# A minibinder against an Mth938-like domain

## The starting design

The starting design was a helical minibinder of 81 residues, modelled against an Mth938-like domain-containing protein from an unclassified Kangiella.

Target: MNSYDNSKIIINGVSYSEPIAINGEKIITNSAIPAIKDMSIKDLKSLGFSDYEVVLLGTGNTLEFPDWELVEEAQCLGTPLEIMNTGAACRTFAILAGEGRKVLAILQP

Starting binder: SRYYGISRLLMGAEGNLEEYFTRAAERTDDPDMREIARLLARNAPELQPHYDAFRNARSSEEKKEAFERLYIPAMEFADSL

This is the structural model for those sequences.
């Protein structure tokens, strides 16, 4: 079960205090996910974001928008970022992954 | 609470939001997307001025600010599901 509490992301009972990305409940990478304000399209591409039906961007305790260039570039590449706080991202991911959808969640603690 | 599809619906929108979101709900075979599209259609009158500002924005900074003003209320409506 994936959850978010006290700025910690919990994946199958393991606690993460650093940014992570997940799909189908597999951790894709534990490194090099920058803060929202520093994120670029290169970071999204390295995660293979355009191969997914849905990309969730969990921004931590509260909603934090990335630079417009990133939002626009993701849209132009066909997979807009669904931006929400990390708790909401964990809940939405669980629903979509449970339905068998191809979903990527990029989660800030 | 399910907020999947808000960005996709908002960035794909054009013209009158109520009409657009109503059509989006009718055309999708994705029940998650349909639920959000119906919600946005019901609340379109509140969203429309923010959307108009977003479409009229001329700089990247103006677009970001206007999109936030559009996106945050849409998320708040979704949070009520």
């Amino acid at each position: 079960m994936n959850s978010y509490d006290n700025s910690k992301i919990i994946i199958n009972g393991v606690s993460y205090s650093e940014p992570i990305a997940i799909n189908g409940e597999k951790i894709i990478t534990n490194s090099a996910i920058p803060a929202i304000k520093d994120m670029s399209i290169k970071d999204l591409k390295s995660l293979g974001f355009s191969d997914y039906e849905v990309v969730l961007l969990g921004t931590g305790n509260t909603l934090e928008f990335p630079d417009w260039e990133l939002v626009e570039e993701a849209q132009c590449l066909g997979t807009p970022l669904e931006i929400m706080n990390t708790g909401a991202a964990c809940r939405t991911f669980a629903i979509l992954a449970g339905e068998g959808r191809k979903v990527l969640a990029i989660l800030q603690p | 609470s399910r907020y999947y599809g808000i960005s996709r619906l908002l960035m794909g929108a054009e013209g009158n939001l109520e009409e657009y979101f109503t059509r989006a709900a009718e055309r999708t075979d994705d029940p998650d997307m349909r639920e959000i599209a119906r919600l946005l259609a019901r609340n379109a009158p509140e969203l429309q001025p923010h959307y108009d500002a977003f479409r009229n924005a001329r700089s990247s900074e103006e677009k970001k600010e206007a999109f936030e003003r559009l996106y945050i209320p849409a998320m708040e409506f979704a949070d009520s599901l």

The binder's N-terminal loop and helix 1 lay along the target strand carrying Glu82, held by backbone hydrogen bonds. Helix 4 covered target Phe65 and Trp68, while binder Asp30 and Asp32 formed salt bridges with target Arg101. All structures and binding changes here were computed, not measured.

Each round altered the parent, meaning the best design so far. Substitutions always refer to the binder.

## Helix 4, the N-terminal loop and the target's Trp68 patch

In round 1, Ile72Phe was predicted to reduce binding. On helix 4, isoleucine had only grazed target Leu63, whereas phenylalanine packed against it and drew in binder Tyr71 as well. These added contacts did not explain the loss, and the parent stayed.

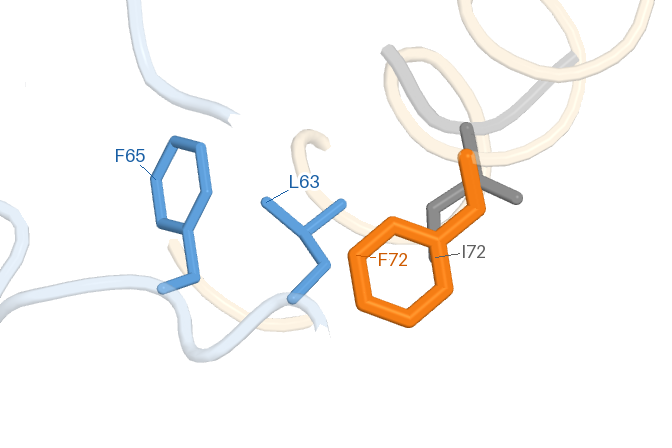
Ile72Phe near target Leu63 and Phe65, with the old side chain gray, the new one orange and target residues blue. Only one of the repeated predictions is pictured each time, with dashes for its possible hydrogen bonds; the description keeps to bonds found in a majority of the models.

Round 2 tried Tyr3Arg, and predicted affinity was severely compromised. The loop tyrosine had rested on target Met84 and Ala88. Arginine gave up that packing and placed a positive charge near target Arg91, while binder Arg8 lost its hydrogen bonds to target Glu53 and Glu82. Repulsion and lost packing probably both contributed, and tyrosine remained.

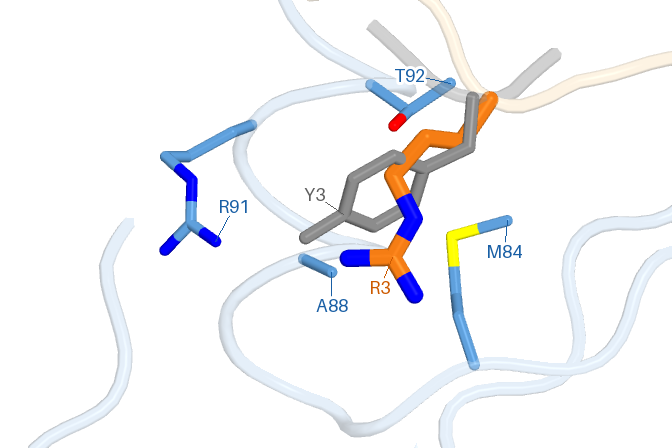
Tyr3Arg with target Met84, Ala88, Arg91 and Thr92.

Round 3 combined Met11Gln, Phe54Ile and Lys63Asp, with a strongly negative computed outcome. All three original side chains, from helices 1, 3 and 4, had packed against target Trp68. The variant could not be placed reliably and was dropped. Shorter or more polar side chains may have left that ring poorly covered, though no single substitution could be blamed.

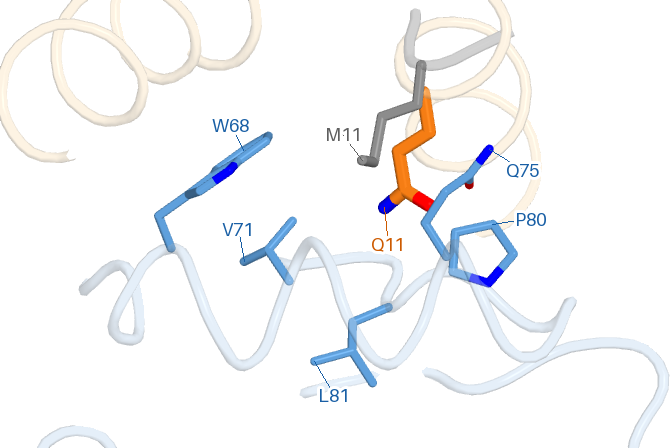
Met11Gln, laid onto the parent's pose, with target Trp68, Val71 and Gln75.

The round 4 variant, with Tyr4Ile, Ile6Lys and Ser60Phe, was predicted to bind far worse. Tyr4 had lain against target Val54, Leu96 and Arg101, hydrogen-bonding to the last. Ile6 had offered a backbone bond to target Glu82, and Ser60 had touched target Trp68 and bonded to Glu69. No trustworthy pose emerged to show which change mattered, and the parent was retained.

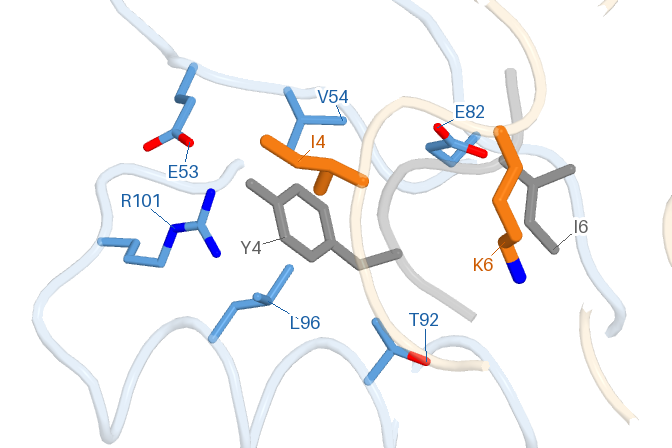
Tyr4Ile and Ile6Lys with target Val54, Glu82, Leu96 and Arg101.

## Helix 1 and the contacts flanking the Glu82 strand

In round 5, the expected effect of Ser7Thr on affinity was beneficial. Serine in helix 1 had hydrogen-bonded to the backbone of target Leu81 and, through its own backbone, to Glu82. Threonine kept both bonds, added another to Glu82 and packed against target Pro80 and Leu81. Its extra methyl group plausibly filled space without sacrificing the hydroxyl. Although binder Arg8 lost its bond to target Glu53, this variant became the parent.

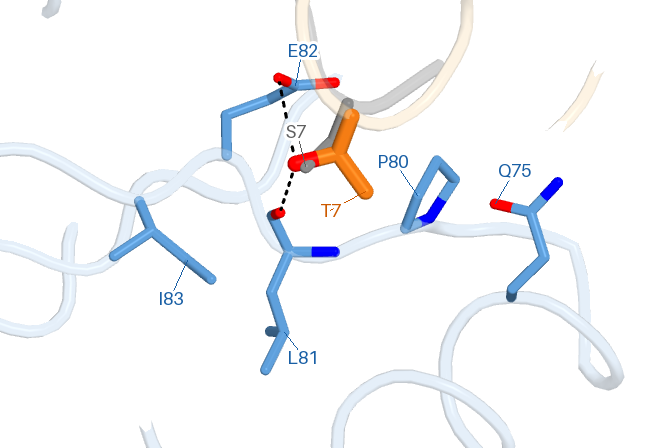
Ser7Thr with target Pro80, Leu81 and Glu82.

In round 6, Glu68Trp reduced modelled binding. The helix 4 glutamate had leaned on target Phe65, and tryptophan also reached Pro66 and Ile83. However, binder Phe67 lost target Phe65, and binder Ile72 lost target Leu63. The bulky ring seemed to gain contacts at its neighbours' expense, and it was not kept.

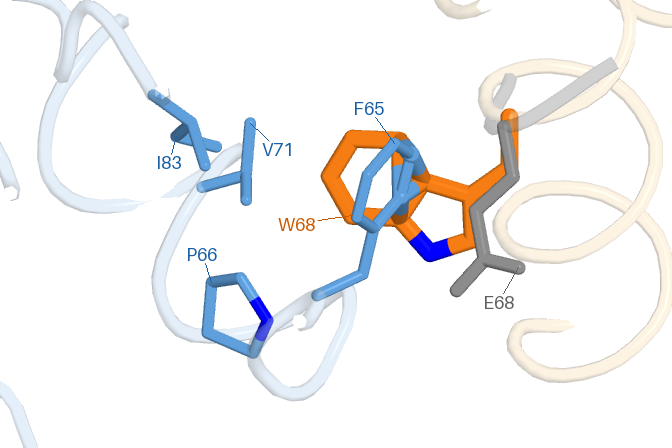
Glu68Trp with target Phe65, Pro66 and Ile83.

Round 7 paired Gly5Ala with Met75Phe, and predicted affinity was compromised. Loop position 5 lost its backbone hydrogen bond to target Glu82. On helix 4, methionine had packed against target Leu63, but phenylalanine met Met84 instead, and binder Ile72 also left Leu63. Either disturbance could have been responsible, and neither substitution was carried forward.

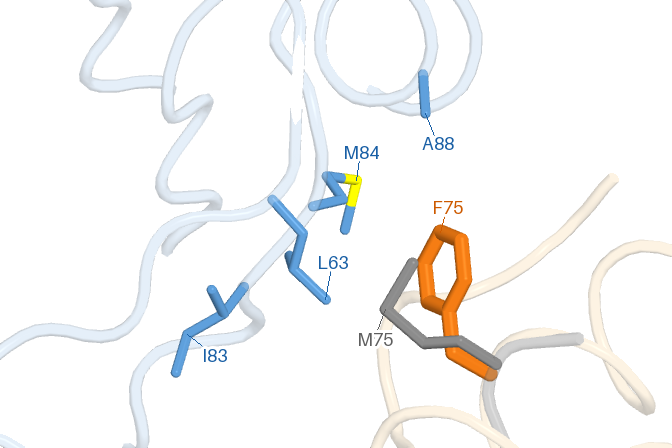
Met75Phe with target Leu63, Ile83 and Met84.

For Thr7Ser, Asp32Asn and Met75Ser in round 8, the computed outcome was negative. Returning to serine removed the packing on target Pro80 and Leu81, consistent with round 5. Asn32 in helix 3 lacked the salt bridge to target Arg101, and the small Ser75 scarcely reached target Leu63. The parent stood.

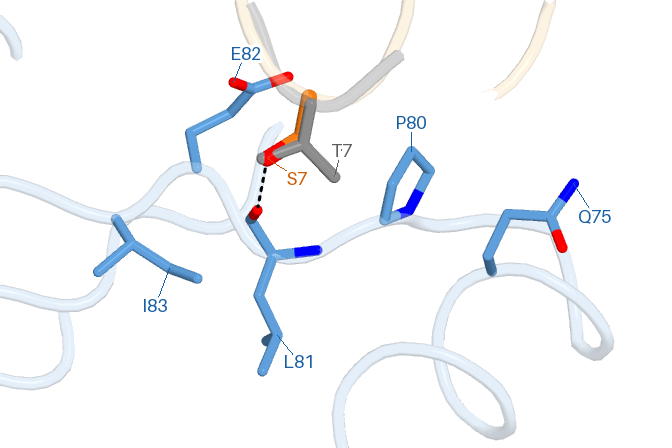
Thr7Ser with target Pro80, Leu81 and Glu82.

The round 9 variant, with Tyr4Ala, Arg8Ala and Glu68Phe, was expected to bind much worse. Ala4 kept only target Leu96, losing Val54 and Arg101, while Ala8 lost the packing on target Pro80 and the backbone bond to Glu82. Phe68 added target Leu63 to its Phe65 contact, which apparently could not offset trimming two large side chains. The variant was discarded.

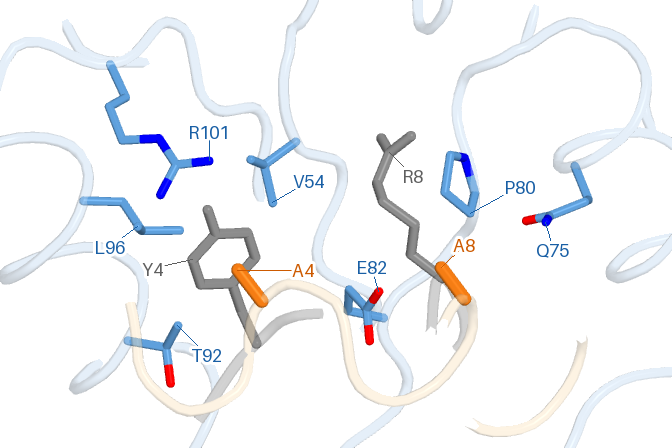
Tyr4Ala and Arg8Ala with target Val54, Pro80, Glu82, Leu96 and Arg101.

## The N-terminus and the target's Arg91 to Arg101 surface

In round 10, the predicted effect of Arg2Lys with Glu68Asp was highly detrimental, although both preserved charge. Arg2 had packed against target Ile95, whereas lysine found no stable partner. The shorter Asp68 hardly reached target Phe65, suggesting that length mattered there, but the pair was not separated. The parent was unchanged.

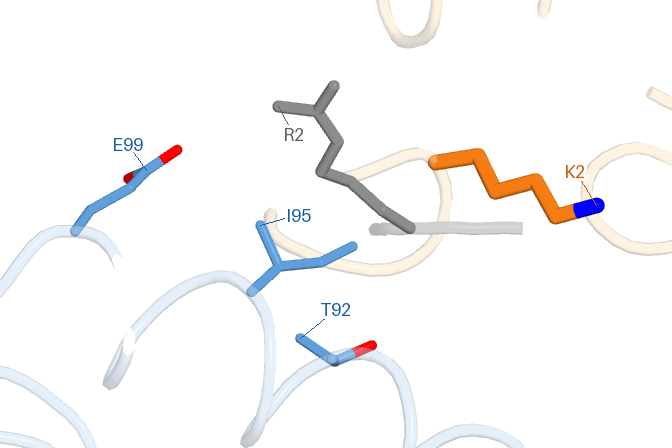
Arg2Lys with target Thr92, Ile95 and Glu99.

In round 11, Tyr3His, Asp32Leu and Leu40Phe together boosted predicted binding. His3 packed against target Met84 and Ala88, where the parent's tyrosine had reached only Met84. Leu32 gave up the salt bridge to target Arg101 but also removed a negative charge near target Glu99. Position 40 in helix 3 made no lasting target contact before or after, and binder Arg8 regained its bond to target Glu53. Credit could not be divided, and all three entered the new parent.

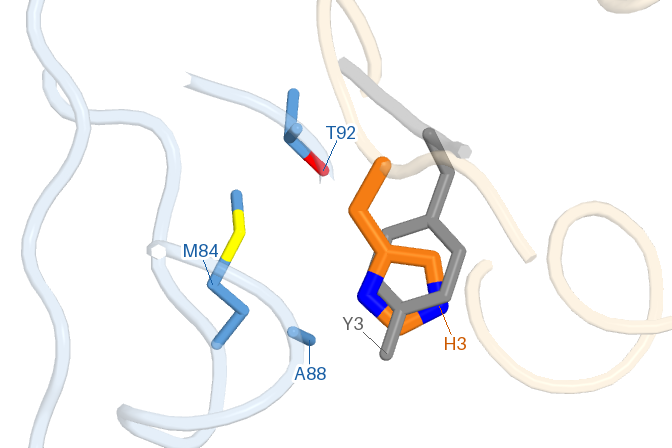
Tyr3His with target Met84, Ala88 and Thr92.

Round 12 introduced Ser1Arg, Lys63Gln and Glu68Thr, and predicted affinity fell sharply. Ser1 had hydrogen-bonded to target Arg91, while Lys63 and Glu68 had packed against target Trp68 and Phe65 respectively. The variant's placement was too uncertain to interpret, so repulsion from Arg91 and poorer aromatic coverage remained conjectures. It was set aside.

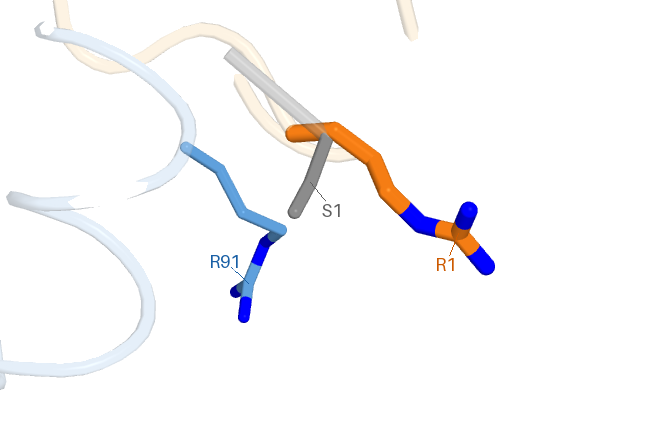
Ser1Arg beside target Arg91.

For Tyr4Glu, Ser60Arg and Lys64Arg in round 13, the computed outcome was strongly negative. Glu4 formed a salt bridge with target Arg101 but lost Val54, and binder Asp30 lost its own bridge to Arg101. Arg60 replaced a hydrogen bond to target Glu69 with a salt bridge, while Arg64 lost lysine's packing and hydrogen bond at target Phe65. New charge pairs seemed a poor exchange for the original fit, and the parent stayed.

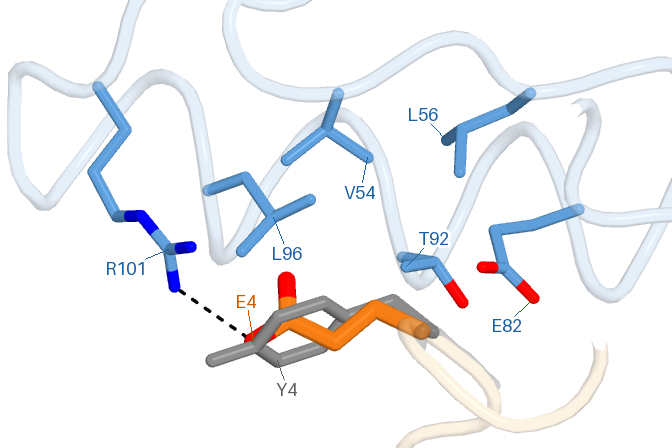
Tyr4Glu with target Val54, Leu96 and Arg101.

## Helices 1 and 4 around the target's Phe65 and Trp68

The round 14 variant, with Arg2Asn and Met11Leu, was predicted to bind better. Asn2 let go of target Ile95, so that contact appeared dispensable. Leu11 kept target Trp68 and Gln75 but released Val71, which binder Phe67 now touched, and binder Ile72 reached target Phe65. The compact leucine may have let helix 4 settle closer, though it was not tested alone. Both substitutions passed into the new parent.

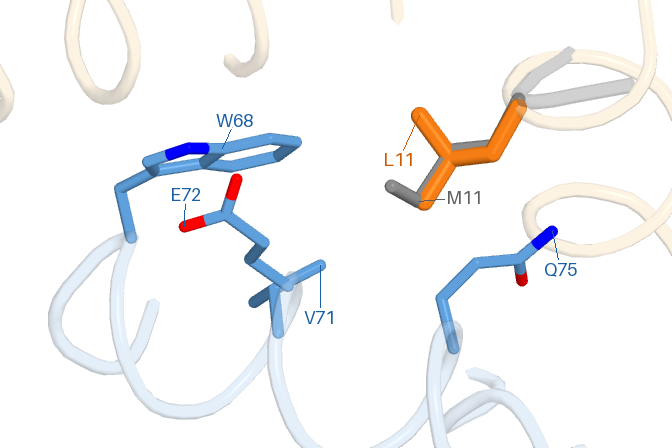
Met11Leu with target Trp68, Val71 and Gln75.

In round 15, the expected effect of Leu32Val with Phe67Leu was severely detrimental. Position 32 went from marginal contact to no consistent contact. Leu67 still met target Phe65 and Trp68 but missed Val71, and binder Ile72 lost target Phe65. Removal of the aromatic ring was the likelier cause, although unproven, and the variant was rejected.

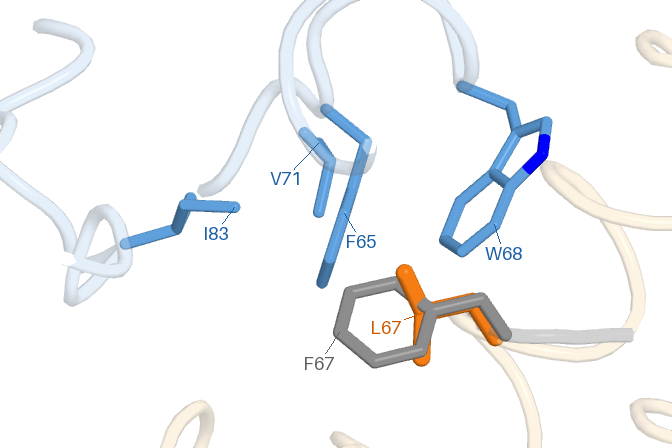
Phe67Leu with target Phe65, Trp68 and Val71.

In round 16, Leu32Asn with Lys64Met did not appreciably alter predicted binding. Asn32 stayed clear of the target. Met64 kept target Phe65 and traded lysine's salt bridge with Asp67 for packing on Trp68, while binder Phe67 lost target Phe65 and Val71. Gains and losses may have cancelled, and the parent remained.

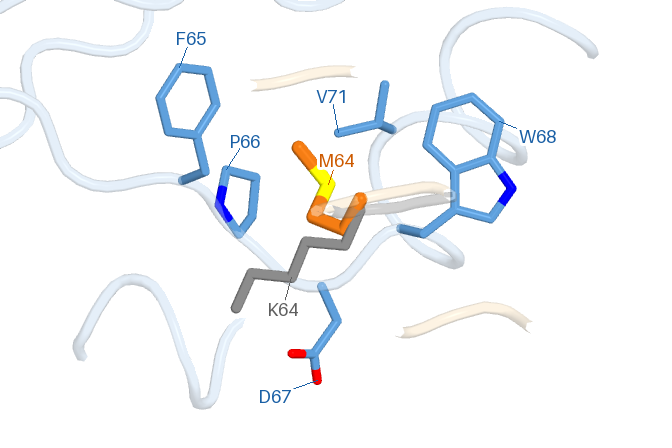
Lys64Met with target Phe65, Asp67 and Trp68.

Round 17 combined Arg55Lys, Glu68Arg and Leu81Asn, leaving predicted affinity essentially unaltered. Position 55 in helix 3 and position 81 at the C-terminus had no steady hold on the target in either form. Arg68 packed against target Phe65 as glutamate had, suggesting that a long, flexible side chain mattered more than its charge. The parent was kept.

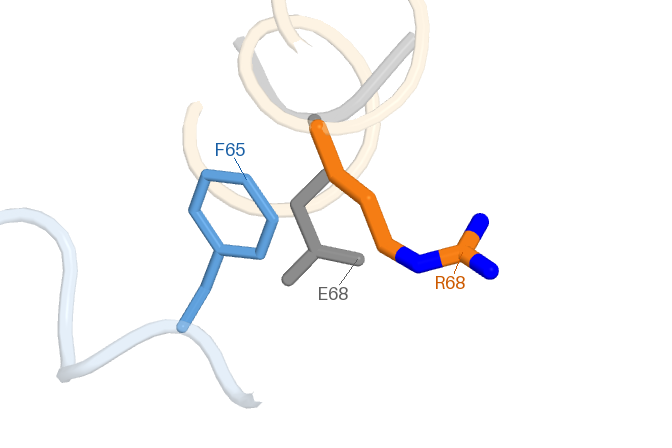
Glu68Arg against target Phe65.

## What this target wants

The best design came from round 14 and carried Arg2Asn, Tyr3His, Ser7Thr, Met11Leu, Asp32Leu and Leu40Phe. It had a confidently modelled interface and was predicted to bind far better than the start.

Final binder: SNHYGITRLLLGAEGNLEEYFTRAAERTDDPLMREIARLFARNAPELQPHYDAFRNARSSEEKKEAFERLYIPAMEFADSL

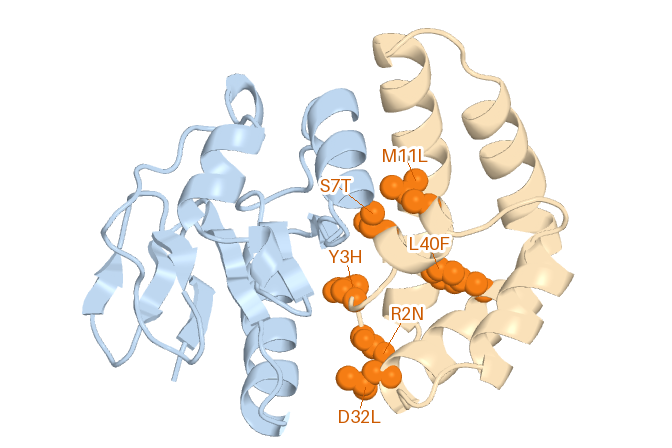
The final complex, with the target pale blue, the binder pale orange and side chains that differ from the start as orange spheres.

Along the target's Glu82 strand, the predictions favored backbone hydrogen bonds from binder residues 5 to 8, with threonine at 7 supplying both a hydroxyl and a packing methyl group. They also favored designs retaining Gly5 and Arg8, a ring at 3 against target Met84, and Tyr4 spanning target Val54, Leu96 and Arg101.

Around target Phe65 and Trp68, the favored designs offered nonpolar cover from binder Leu11, Phe54, Phe67 and Tyr71, with Ile72 and Met75 alongside and long, flexible side chains at 63, 64 and 68. Many of these preferences rested on combined substitutions and so remained tentative.

The predictions argued against positive charge near target Arg91, extra aromatic bulk at binder positions 68 and 72, and giving up established packing to gain salt bridges.